# Antibody Fv variants against gem-associated protein 2

The target was gem-associated protein 2 isoform X2 from Trachymyrmex, possibly a single domain of it.

Target sequence: MRGCSGGQFRSLMCEGAYKSLCGDSGCVQAPASLKPTVEWQQYQVADFSKLRLYVSQLKDEILIGKRKWKPPDIHLPDIDDQNAWIRLCLGGEEKIEPTLNTLFCFSHSNVEQVLEYLVQFVETERKVQYKIGQWIYTLLVILEQPLQPDTCSCLRSLARACSIIRADTRELDAQELGALNLFICLVARYFRQLDLADP

Starting Fv, numbered sequentially along each chain: VH: EVQLVESGGGLVQPGRSLKLSCLASGSTLNFYDLKWIRQAPGKGLEWVASIEVISGSTYYADTVKGRFTISRDNARNTLYLQMTSLRSEDTALYYCAAEEPIDLEDYKVFWGPGTVVTVSS VL: EIVLTQSPTTMAASPGEKVTLNCLASSSVADVTWYQQKSGASPKLWIYGTSNLASGVPNRFSGSGSGTSYSLAISSMEAEDVATYYCLHDSYNGRYTFGAGTKLELK

Computed backbone of the complex, before any changes:
Amino acid sequence: MRGCSGGQFRSLMCEGAYKSLCGDSGCVQAPASLKPTVEWQQYQVADFSKLRLYVSQLKDEILIGKRKWKPPDIHLPDIDDQNAWIRLCLGGEEKIEPTLNTLFCFSHSNVEQVLEYLVQFVETERKVQYKIGQWIYTLLVILEQPLQPDTCSCLRSLARACSIIRADTRELDAQELGALNLFICLVARYFRQLDLADP
Amino acid sequence: EVQLVESGGGLVQPGRSLKLSCLASGSTLNFYDLKWIRQAPGKGLEWVASIEVISGSTYYADTVKGRFTISRDNARNTLYLQMTSLRSEDTALYYCAAEEPIDLEDYKVFWGPGTVVTVSS
Amino acid sequence: EIVLTQSPTTMAASPGEKVTLNCLASSSVADVTWYQQKSGASPKLWIYGTSNLASGVPNRFSGSGSGTSYSLAISSMEAEDVATYYCLHDSYNGRYTFGAGTKLELK
Repeated sequence: MRGCSGGQFRSLMCEGAYKSLCGDSGCVQAPASLKPTVEWQQYQVADFSKLRLYVSQLKDEILIGKRKWKPPDIHLPDIDDQNAWIRLCLGGEEKIEPTLNTLFCFSHSNVEQVLEYLVQFVETERKVQYKIGQWIYTLLVILEQPLQPDTCSCLRSLARACSIIRADTRELDAQELGALNLFICLVARYFRQLDLADP
Repeated sequence: EVQLVESGGGLVQPGRSLKLSCLASGSTLNFYDLKWIRQAPGKGLEWVASIEVISGSTYYADTVKGRFTISRDNARNTLYLQMTSLRSEDTALYYCAAEEPIDLEDYKVFWGPGTVVTVSS
Repeated sequence: EIVLTQSPTTMAASPGEKVTLNCLASSSVADVTWYQQKSGASPKLWIYGTSNLASGVPNRFSGSGSGTSYSLAISSMEAEDVATYYCLHDSYNGRYTFGAGTKLELK
């Protein structure tokens, strides 16, 4: 049903939050403050929570047979082939997009493993590429709770990696900054890793 | 059930720009894949652009690629179509549509009433 | 790059008459979707997955076909069936293709 083209993944920096950081401090887009407002964080958590609830309800309706899903005919790499998964997520030869149809084909363990591969990739590259961010976000939407310890550790690594990248700020564009702030916010506040939260 | 209302259409000269809006109510845009579809006077339906609900991936018809941009603002529950370099061939009634994002046998699609764009010199 | 050719362009039918509308794809497709559009109204999903009736669609409607050839049929024409009918293919790459439509009128 869906193809591949450029675009924005779900979260954007809130215009009001961005202006508030600059306006309240008396500076225009000050590099010293890249952290989001509380209002922005509350909005992102609420938005993410609503989406997860909707997706969970949809999966339940499919499971009990109330609604009938037509799975796509896609071929996914062997779960052990980390390089193939990274190539897929970057938009390789297969052009498989992080849609709900695609992600509903994943087993629970595949969601966790692919998320780990992507977090490791972010750590190595020291950046969140747009397509990688799209995959991470979509995986977080379908990730089941309660979290296993290894998955919780993976999410904490994501938040720490995003915090490090944000602190090393000379070349961040607004889109990447938004992704970094979003992942810190979701891990810390939605997934209850509060010691990692922005204030 | 979502209700959709388009706005922002009007008369413009070729080469100019126009931004269409589609306001959703009754449900949040967060739950749907979103599309713009147009219909020239006396002609059939033509798909223009789509945005995928989760990833935000965007797709465009070849006739508009590079000139039109689909986007959304979840805080305002609004879908947009930014049109630039408008041509007389872009004259049409523009619909927004919201579609359940997974291939269900009983899936639902909701349409707005459309907004008219006229491009003439 | 699928082209859908609908025929006839216009058709008139008397009440009670059987109606068949055709949709020909330029190459093989997995299924087609049909929309009904009444004058002055937004399109409505009518038939999906080639043969499944959308909610509220009367049982006198049916869809069929495979490969390149698809059709929408009405077993007994009624006045409320006056509309333009469009076939649609949802391509694998997220592209949509509509046919040009068949206008169905009451004779």

All structures and binding outcomes were computed, and none was measured.

## CDR-H2 and its surroundings

Of the starting design and the heavy-chain S55->D + S57->G mutant, the starting design was by far the better predicted binder. Both serines had hydrogen-bonded to target Q134, with S55 also resting against target P98 and S57 bonding to target E97. The mutant could not be placed reliably. Glycine removed a hydroxyl and aspartate brought negative charge near target E97, and either may have hurt.

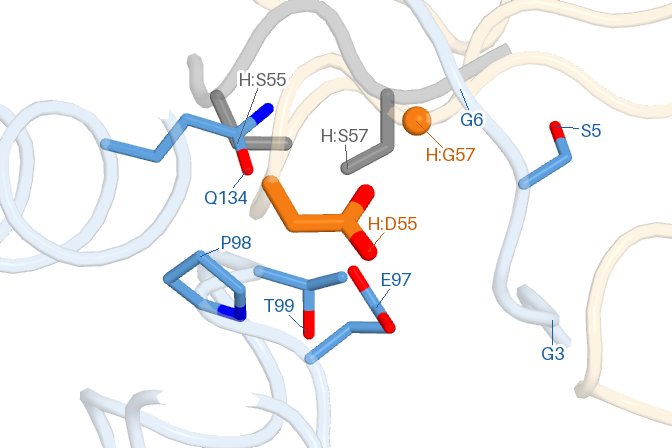
Heavy-chain S55->D + S57->G overlaid on the earlier pose near target E97, P98 and Q134, with old side chains gray, new ones orange and target residues blue. Each close-up shows one of several predicted models, with close polar atoms joined by dashes; the text goes by what most predictions agree on, which may be fewer bonds.

The heavy-chain V53->Y + light-chain D90->E mutant showed much poorer predicted binding. Neither original residue had made steady contact, nor did the new glutamate. The tyrosine reached target Q8 and L51, but the Fv shifted and heavy-chain framework residue A75 lost its backbone hydrogen bond and packing with target Y43. The larger ring may have displaced the binder.

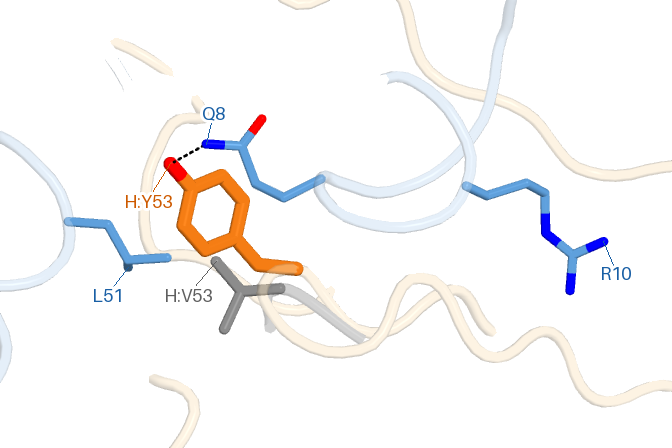
Heavy-chain V53->Y with target Q8, R10 and L51.

## CDR-H3, the light chain and the target's R67–K70 loop

The heavy-chain Y107->F + light-chain D31->N mutant was expected to bind more strongly than the starting design and became the current lead. Phenylalanine, like tyrosine, only grazed target R67. Asparagine reduced a salt bridge with target K70 to a glancing contact, and heavy-chain I102 left target L58. These losses did not explain the gain, but suggested that this salt bridge was dispensable.

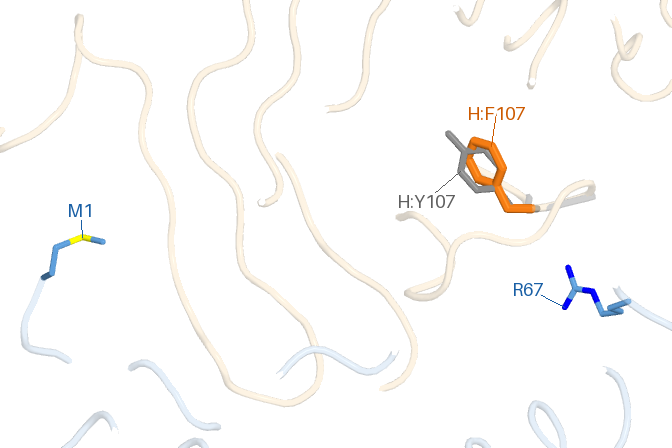
Heavy-chain Y107->F with target M1 and R67.

Heavy-chain E105->R + F107->W was computed against the current lead, and the outcome was strongly negative for binding. Arginine kept the glutamate's main-chain hydrogen bond with target K68 and its packing against target K68 and K70, but placed positive charge beside these lysines, a plausible source of repulsion. Tryptophan made no steady contact. Heavy-chain I102 gained contact with target N101, while heavy-chain S55 lost its bond to target Q134.

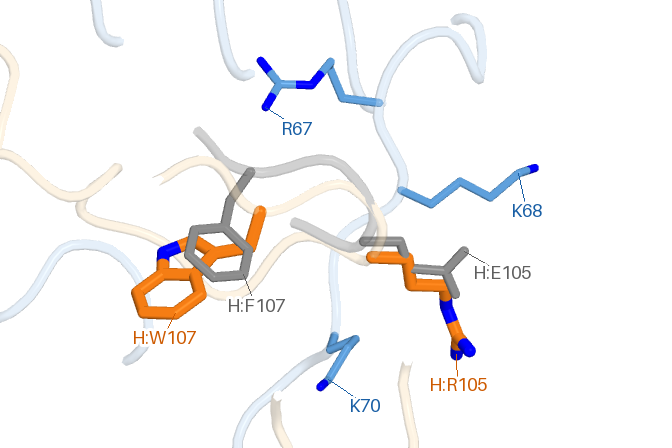
Heavy-chain E105->R + F107->W with target R67, K68 and K70.

Heavy-chain L104->I + D106->E was notable for greatly impairing predicted binding, although both replacements were conservative. Leucine had lain against target I62, R67 and W69, whereas isoleucine traded I62 for K68. The aspartate's salt bridge with target R67 dwindled to a slight touch with the longer glutamate. The pose moved, and heavy-chain contacts with target L51, K70 and Q134 were lost. Side-chain shape and length apparently mattered here.

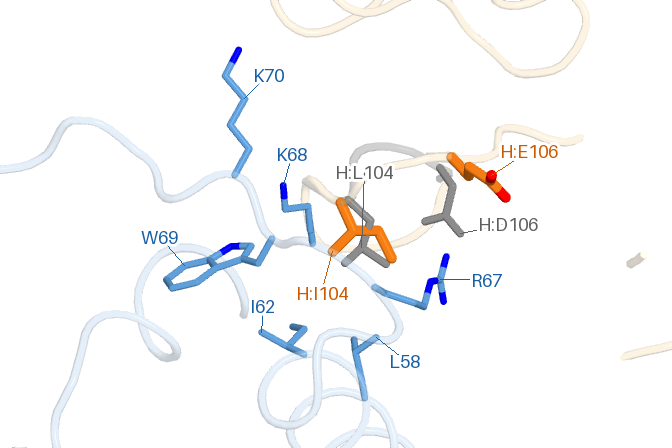
Heavy-chain L104->I + D106->E with target I62, R67, K68 and W69.

Between the current lead and the heavy-chain E105->F + light-chain Y92->S mutant, the models favored the lead by a wide margin. The glutamate had lain against target K68 and K70, and the tyrosine had packed against target P72 and I74 and hydrogen-bonded to target T102. No dependable pose emerged for the mutant, so the loss of charge could not be separated from the loss of the tyrosine ring.

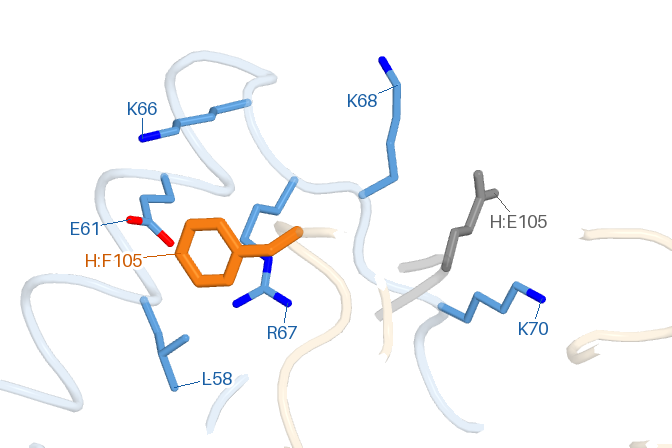
Heavy-chain E105->F overlaid on the earlier pose near target R67, K68 and K70.

## The heavy-chain loops across the target helices

The heavy-chain S55->F + E105->W mutant showed poorer modelled binding than the current lead. Phenylalanine kept contact with target P98 and Q134 and added Y137, but lacked the serine's backbone hydrogen bond to Q134. Tryptophan preserved the glutamate's contacts with target K68 and K70. The Fv shifted, losing hydrogen bonds to target D47 and Y43 and packing on target T99, which suggested that the added bulk fitted poorly.

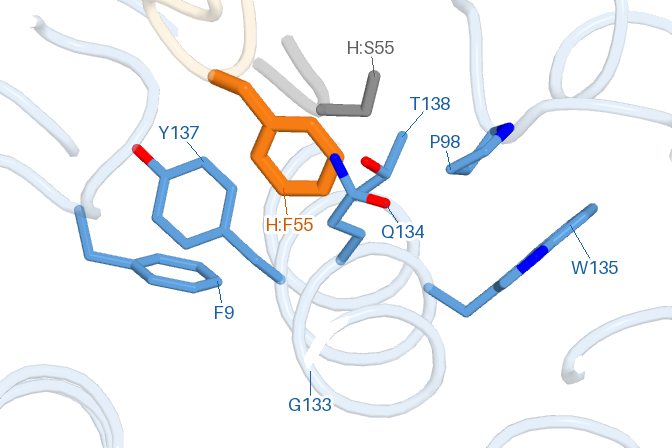
Heavy-chain S55->F with target P98, Q134 and Y137.

The heavy-chain F31->I + D103->Y mutant was expected to bind on par with the current lead and was not retained. Isoleucine touched only target Y54, where phenylalanine had also covered K50 and L51. Tyrosine kept the backbone hydrogen bonds to target K70 and N101 but lost the aspartate's other contacts with N101. In a shifted pose, new CDR-H3 packing on target L58 and L100 may have offset these losses and others at target Y43 and Q134.

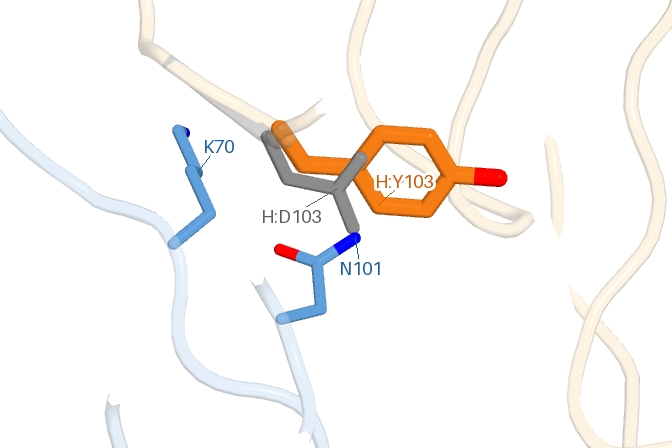
Heavy-chain D103->Y with target K70 and N101.

For heavy-chain N30->S + I54->L, the computed outcome was positive for binding, and this mutant became the current lead. Asparagine had hydrogen-bonded to target D47, whereas serine only brushed target D47 and L51. Leucine, like isoleucine, sat against target L51, L100 and T138. Heavy-chain I102 gained packing on target L100, while heavy-chain D103 lost a hydrogen bond to target N101. A better nonpolar fit was possible, but neither replacement could be credited alone.

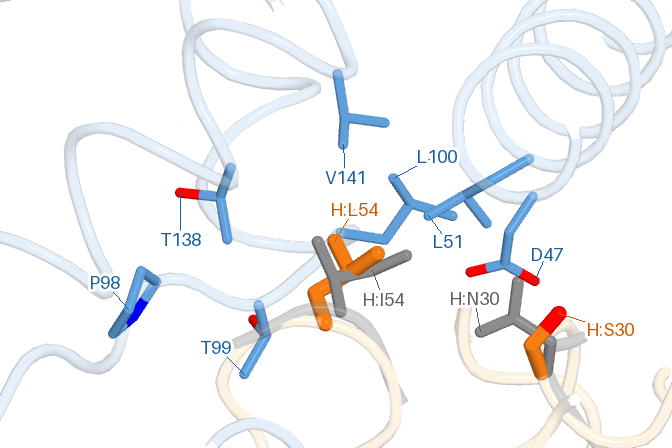
Heavy-chain N30->S + I54->L with target D47, L51, L100 and T138.

Heavy-chain D33->N + F107->T merited attention because it improved predicted binding, and it was carried forward as the current lead. Position 33 made no steady contact before or after, and threonine skimmed target R67 as phenylalanine had. Heavy-chain I102 gained packing on target N101. Direct contacts explained little, so the benefit may have come indirectly, through loop conformation or the removal of a charge.

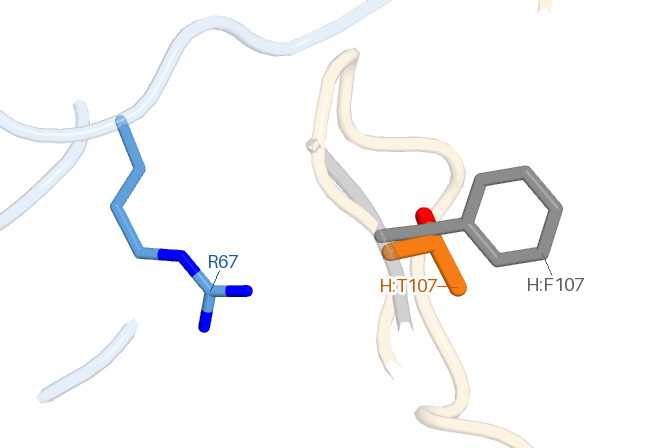
Heavy-chain F107->T with target R67.

## The surface around target L100 and the adjoining loops

Of the current lead and the heavy-chain L54->I + I102->V mutant, neither was the better predicted binder, and the lead was kept. In the lead, leucine contacted target L100 and T138; isoleucine also reached L51, Y137 and V141. Valine retained target W69, L100 and F104 and exchanged N101 for L58. Heavy-chain Y59 gained a hydrogen bond to target E97. Both mutated sites seemed to accept similar branched nonpolar residues.

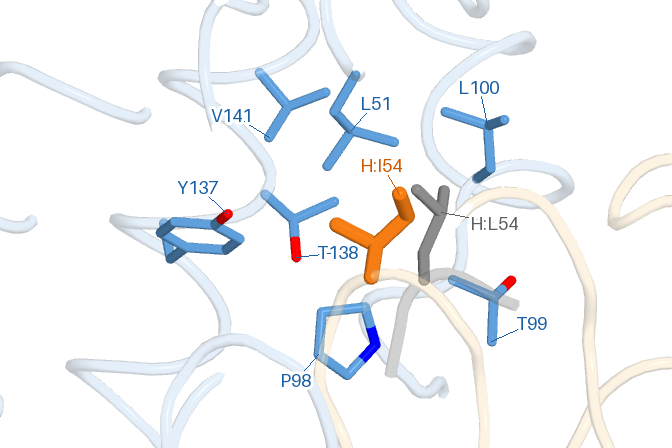
Heavy-chain L54->I with target L51, L100, Y137, T138 and V141.

The heavy-chain S55->A + light-chain Y92->R mutant showed essentially unchanged predicted binding and was not adopted. Alanine still packed against target Q134, though without the serine's backbone hydrogen bond. The tyrosine, only marginally near target K95 and E97 in this lead, gave way to an arginine against target P72. Small size may have mattered more than hydrogen bonding at heavy-chain position 55.

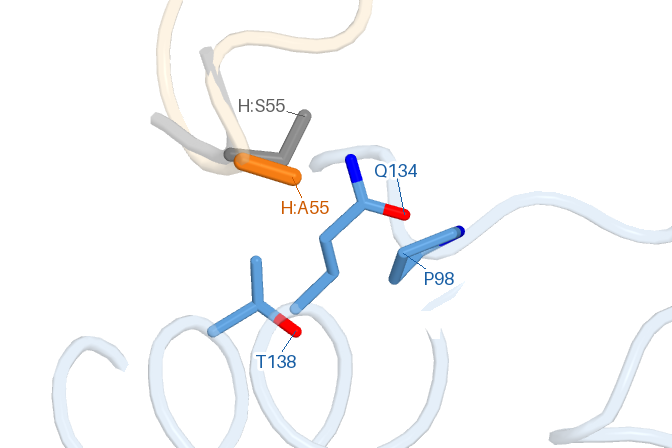
Heavy-chain S55->A with target P98, Q134 and T138, the old binder overlaid on the new pose.

The heavy-chain L54->D + E105->R mutant was expected to bind far more weakly than the current lead. Leucine had covered target L100 and T138, and glutamate had adjoined target K68 and K70. The mutant's position on the target remained uncertain. A carboxylate on a largely nonpolar patch and an arginine beside lysines were both plausible liabilities.

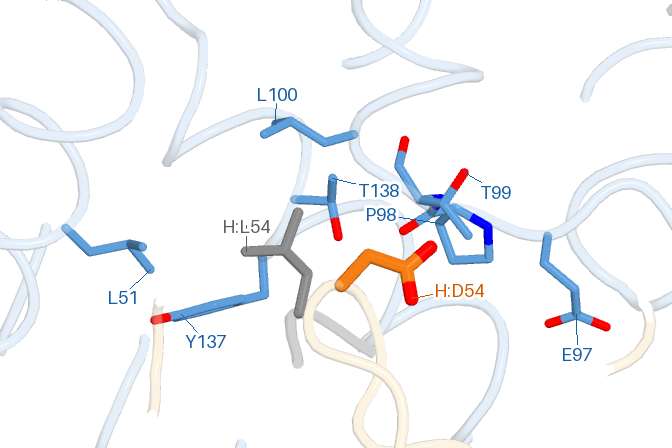
Heavy-chain L54->D overlaid on the earlier pose near target L51, L100 and T138.

Computed against the current lead, heavy-chain I102->N + light-chain G49->Y was strongly negative for binding. Asparagine kept the isoleucine's contacts with target W69, L100, N101 and F104 and added a hydrogen bond to N101. Tyrosine packed against and hydrogen-bonded to target K70, which glycine had scarcely reached. However, the pose moved and heavy-chain residues 104–106 lost contacts with target R67 and K70. The new bonds probably could not repay burying a polar amide or displacing the loop.

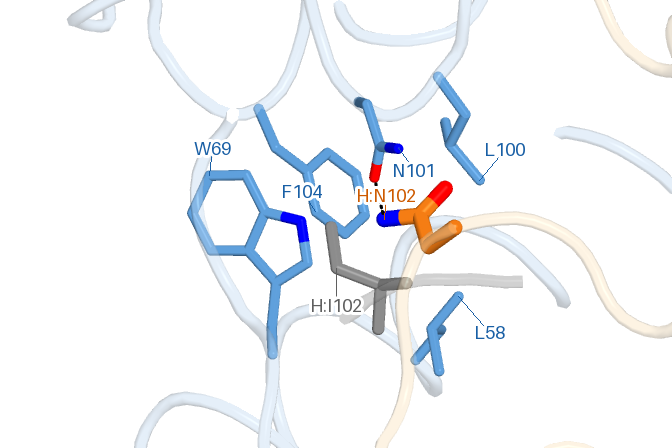
Heavy-chain I102->N with target W69, L100, N101 and F104.

Heavy-chain L54->F + L104->Y was of interest because it impaired predicted binding. Phenylalanine met target L100 and T138 as leucine had, while tyrosine kept target I62 and R67 but lost W69. The Fv shifted, and heavy-chain S55 gained contact with target P98. Rigid rings may have fitted one or both sites less well than leucine.

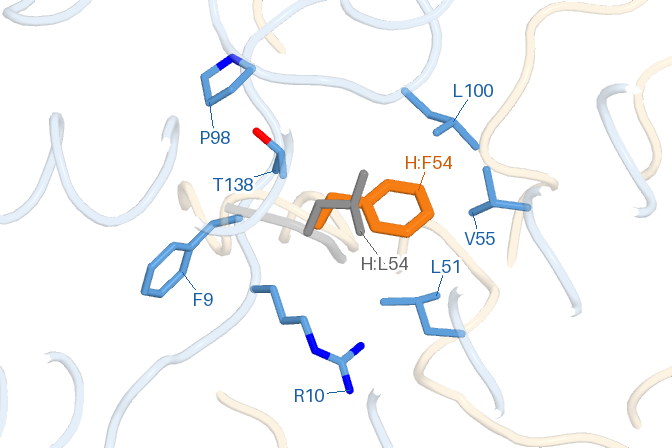
Heavy-chain L54->F with target L51, P98, L100 and T138.

Of the current lead and the heavy-chain E52->Y + E105->G mutant, the lead was much the better modelled binder. Tyrosine lost the packing that E52 had made on target T99. Glycine kept the main-chain bond to target K68 but no longer packed against K68 or K70, and heavy-chain D106 lost its backbone bond to target R67. Glycine may also have loosened the loop.

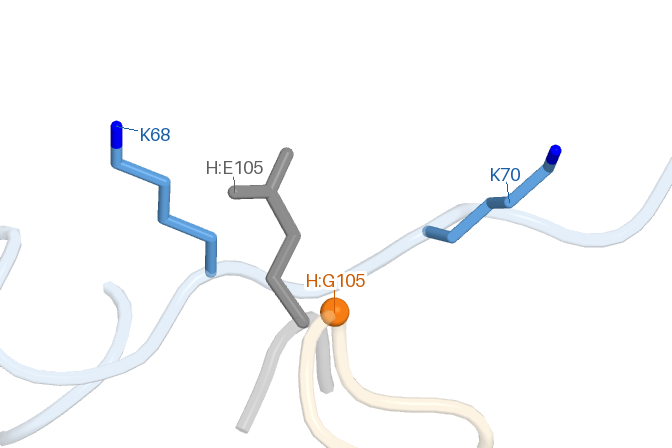
Heavy-chain E105->G with target K68 and K70.

The heavy-chain F31->W + G56->E mutant showed poorer predicted binding than the current lead. Tryptophan kept the phenylalanine's contacts with target L51 and Y54 but lost K50. Glycine had grazed target Y130, and glutamate made only slight contact with Y130 and Q134. These small differences did not clearly explain the decline, although replacing glycine may have strained CDR-H2.

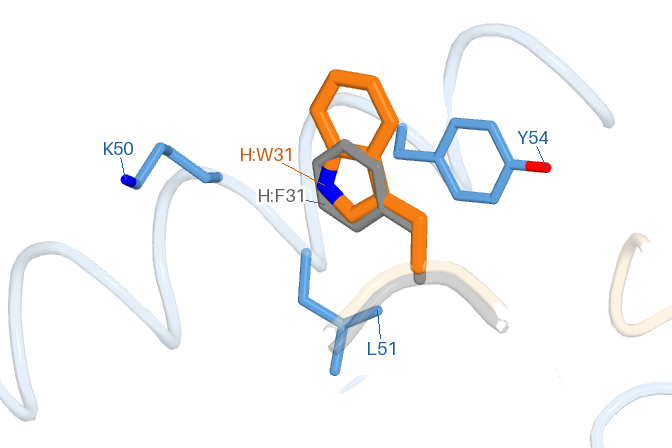
Heavy-chain F31->W with target K50, L51 and Y54.

## The complete interface

The best design was the lead established by heavy-chain D33->N + F107->T. Relative to the start, it carried heavy-chain N30->S + D33->N + I54->L + Y107->T and light-chain D31->N. It was predicted to bind far better than the starting design, with a confidently modelled interface.

Final sequence: VH: EVQLVESGGGLVQPGRSLKLSCLASGSTLSFYNLKWIRQAPGKGLEWVASIEVLSGSTYYADTVKGRFTISRDNARNTLYLQMTSLRSEDTALYYCAAEEPIDLEDTKVFWGPGTVVTVSS VL: EIVLTQSPTTMAASPGEKVTLNCLASSSVANVTWYQQKSGASPKLWIYGTSNLASGVPNRFSGSGSGTSYSLAISSMEAEDVATYYCLHDSYNGRYTFGAGTKLELK

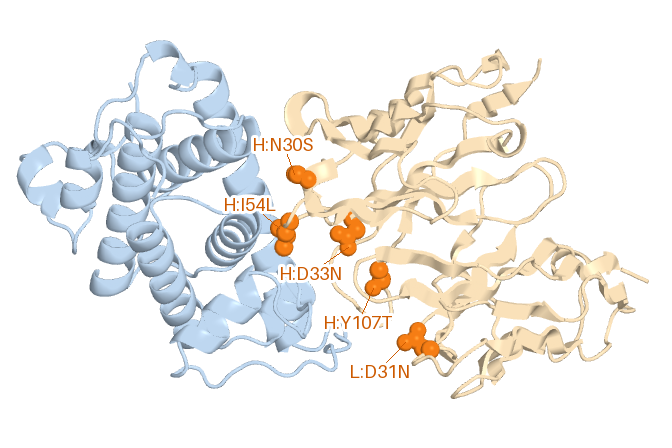
The final complex, with the target pale blue, the binder pale orange and side chains that differ from the start as orange spheres.

The heavy chain carried the interface, and because replacements were always paired, preferences at single positions remained inferences. The predictions favored branched aliphatic side chains at three heavy-chain sites: leucine or isoleucine at 54 against target L100 and T138, isoleucine or valine at 102 against target W69, L100 and F104, and leucine at 104 against target I62, R67 and W69. Heavy-chain F31 and P101 added packing on target Y54.

At the target's basic loop, the favored arrangement was acidic. Heavy-chain E100 and D106 formed salt bridges with target R67, while heavy-chain D103 and E105 made main-chain bonds to target K70 and K68, respectively. Small residues suited the edge of the site, with heavy-chain S55 and S57 bonding to target Q134, S30 to target D47 and the backbone of A75 to target Y43. Heavy-chain position 107 needed no aromatic ring, and light-chain position 31 no charge.

The predictions disfavored mutants that replaced heavy-chain E105, lengthened heavy-chain D106, put polar residues at heavy-chain 54 or 102, or introduced aromatic rings at heavy-chain 52–55 or 104. They favored preserving the pose and the grip of CDR-H3 on the target's R67–K70 loop over adding contacts that displaced the Fv.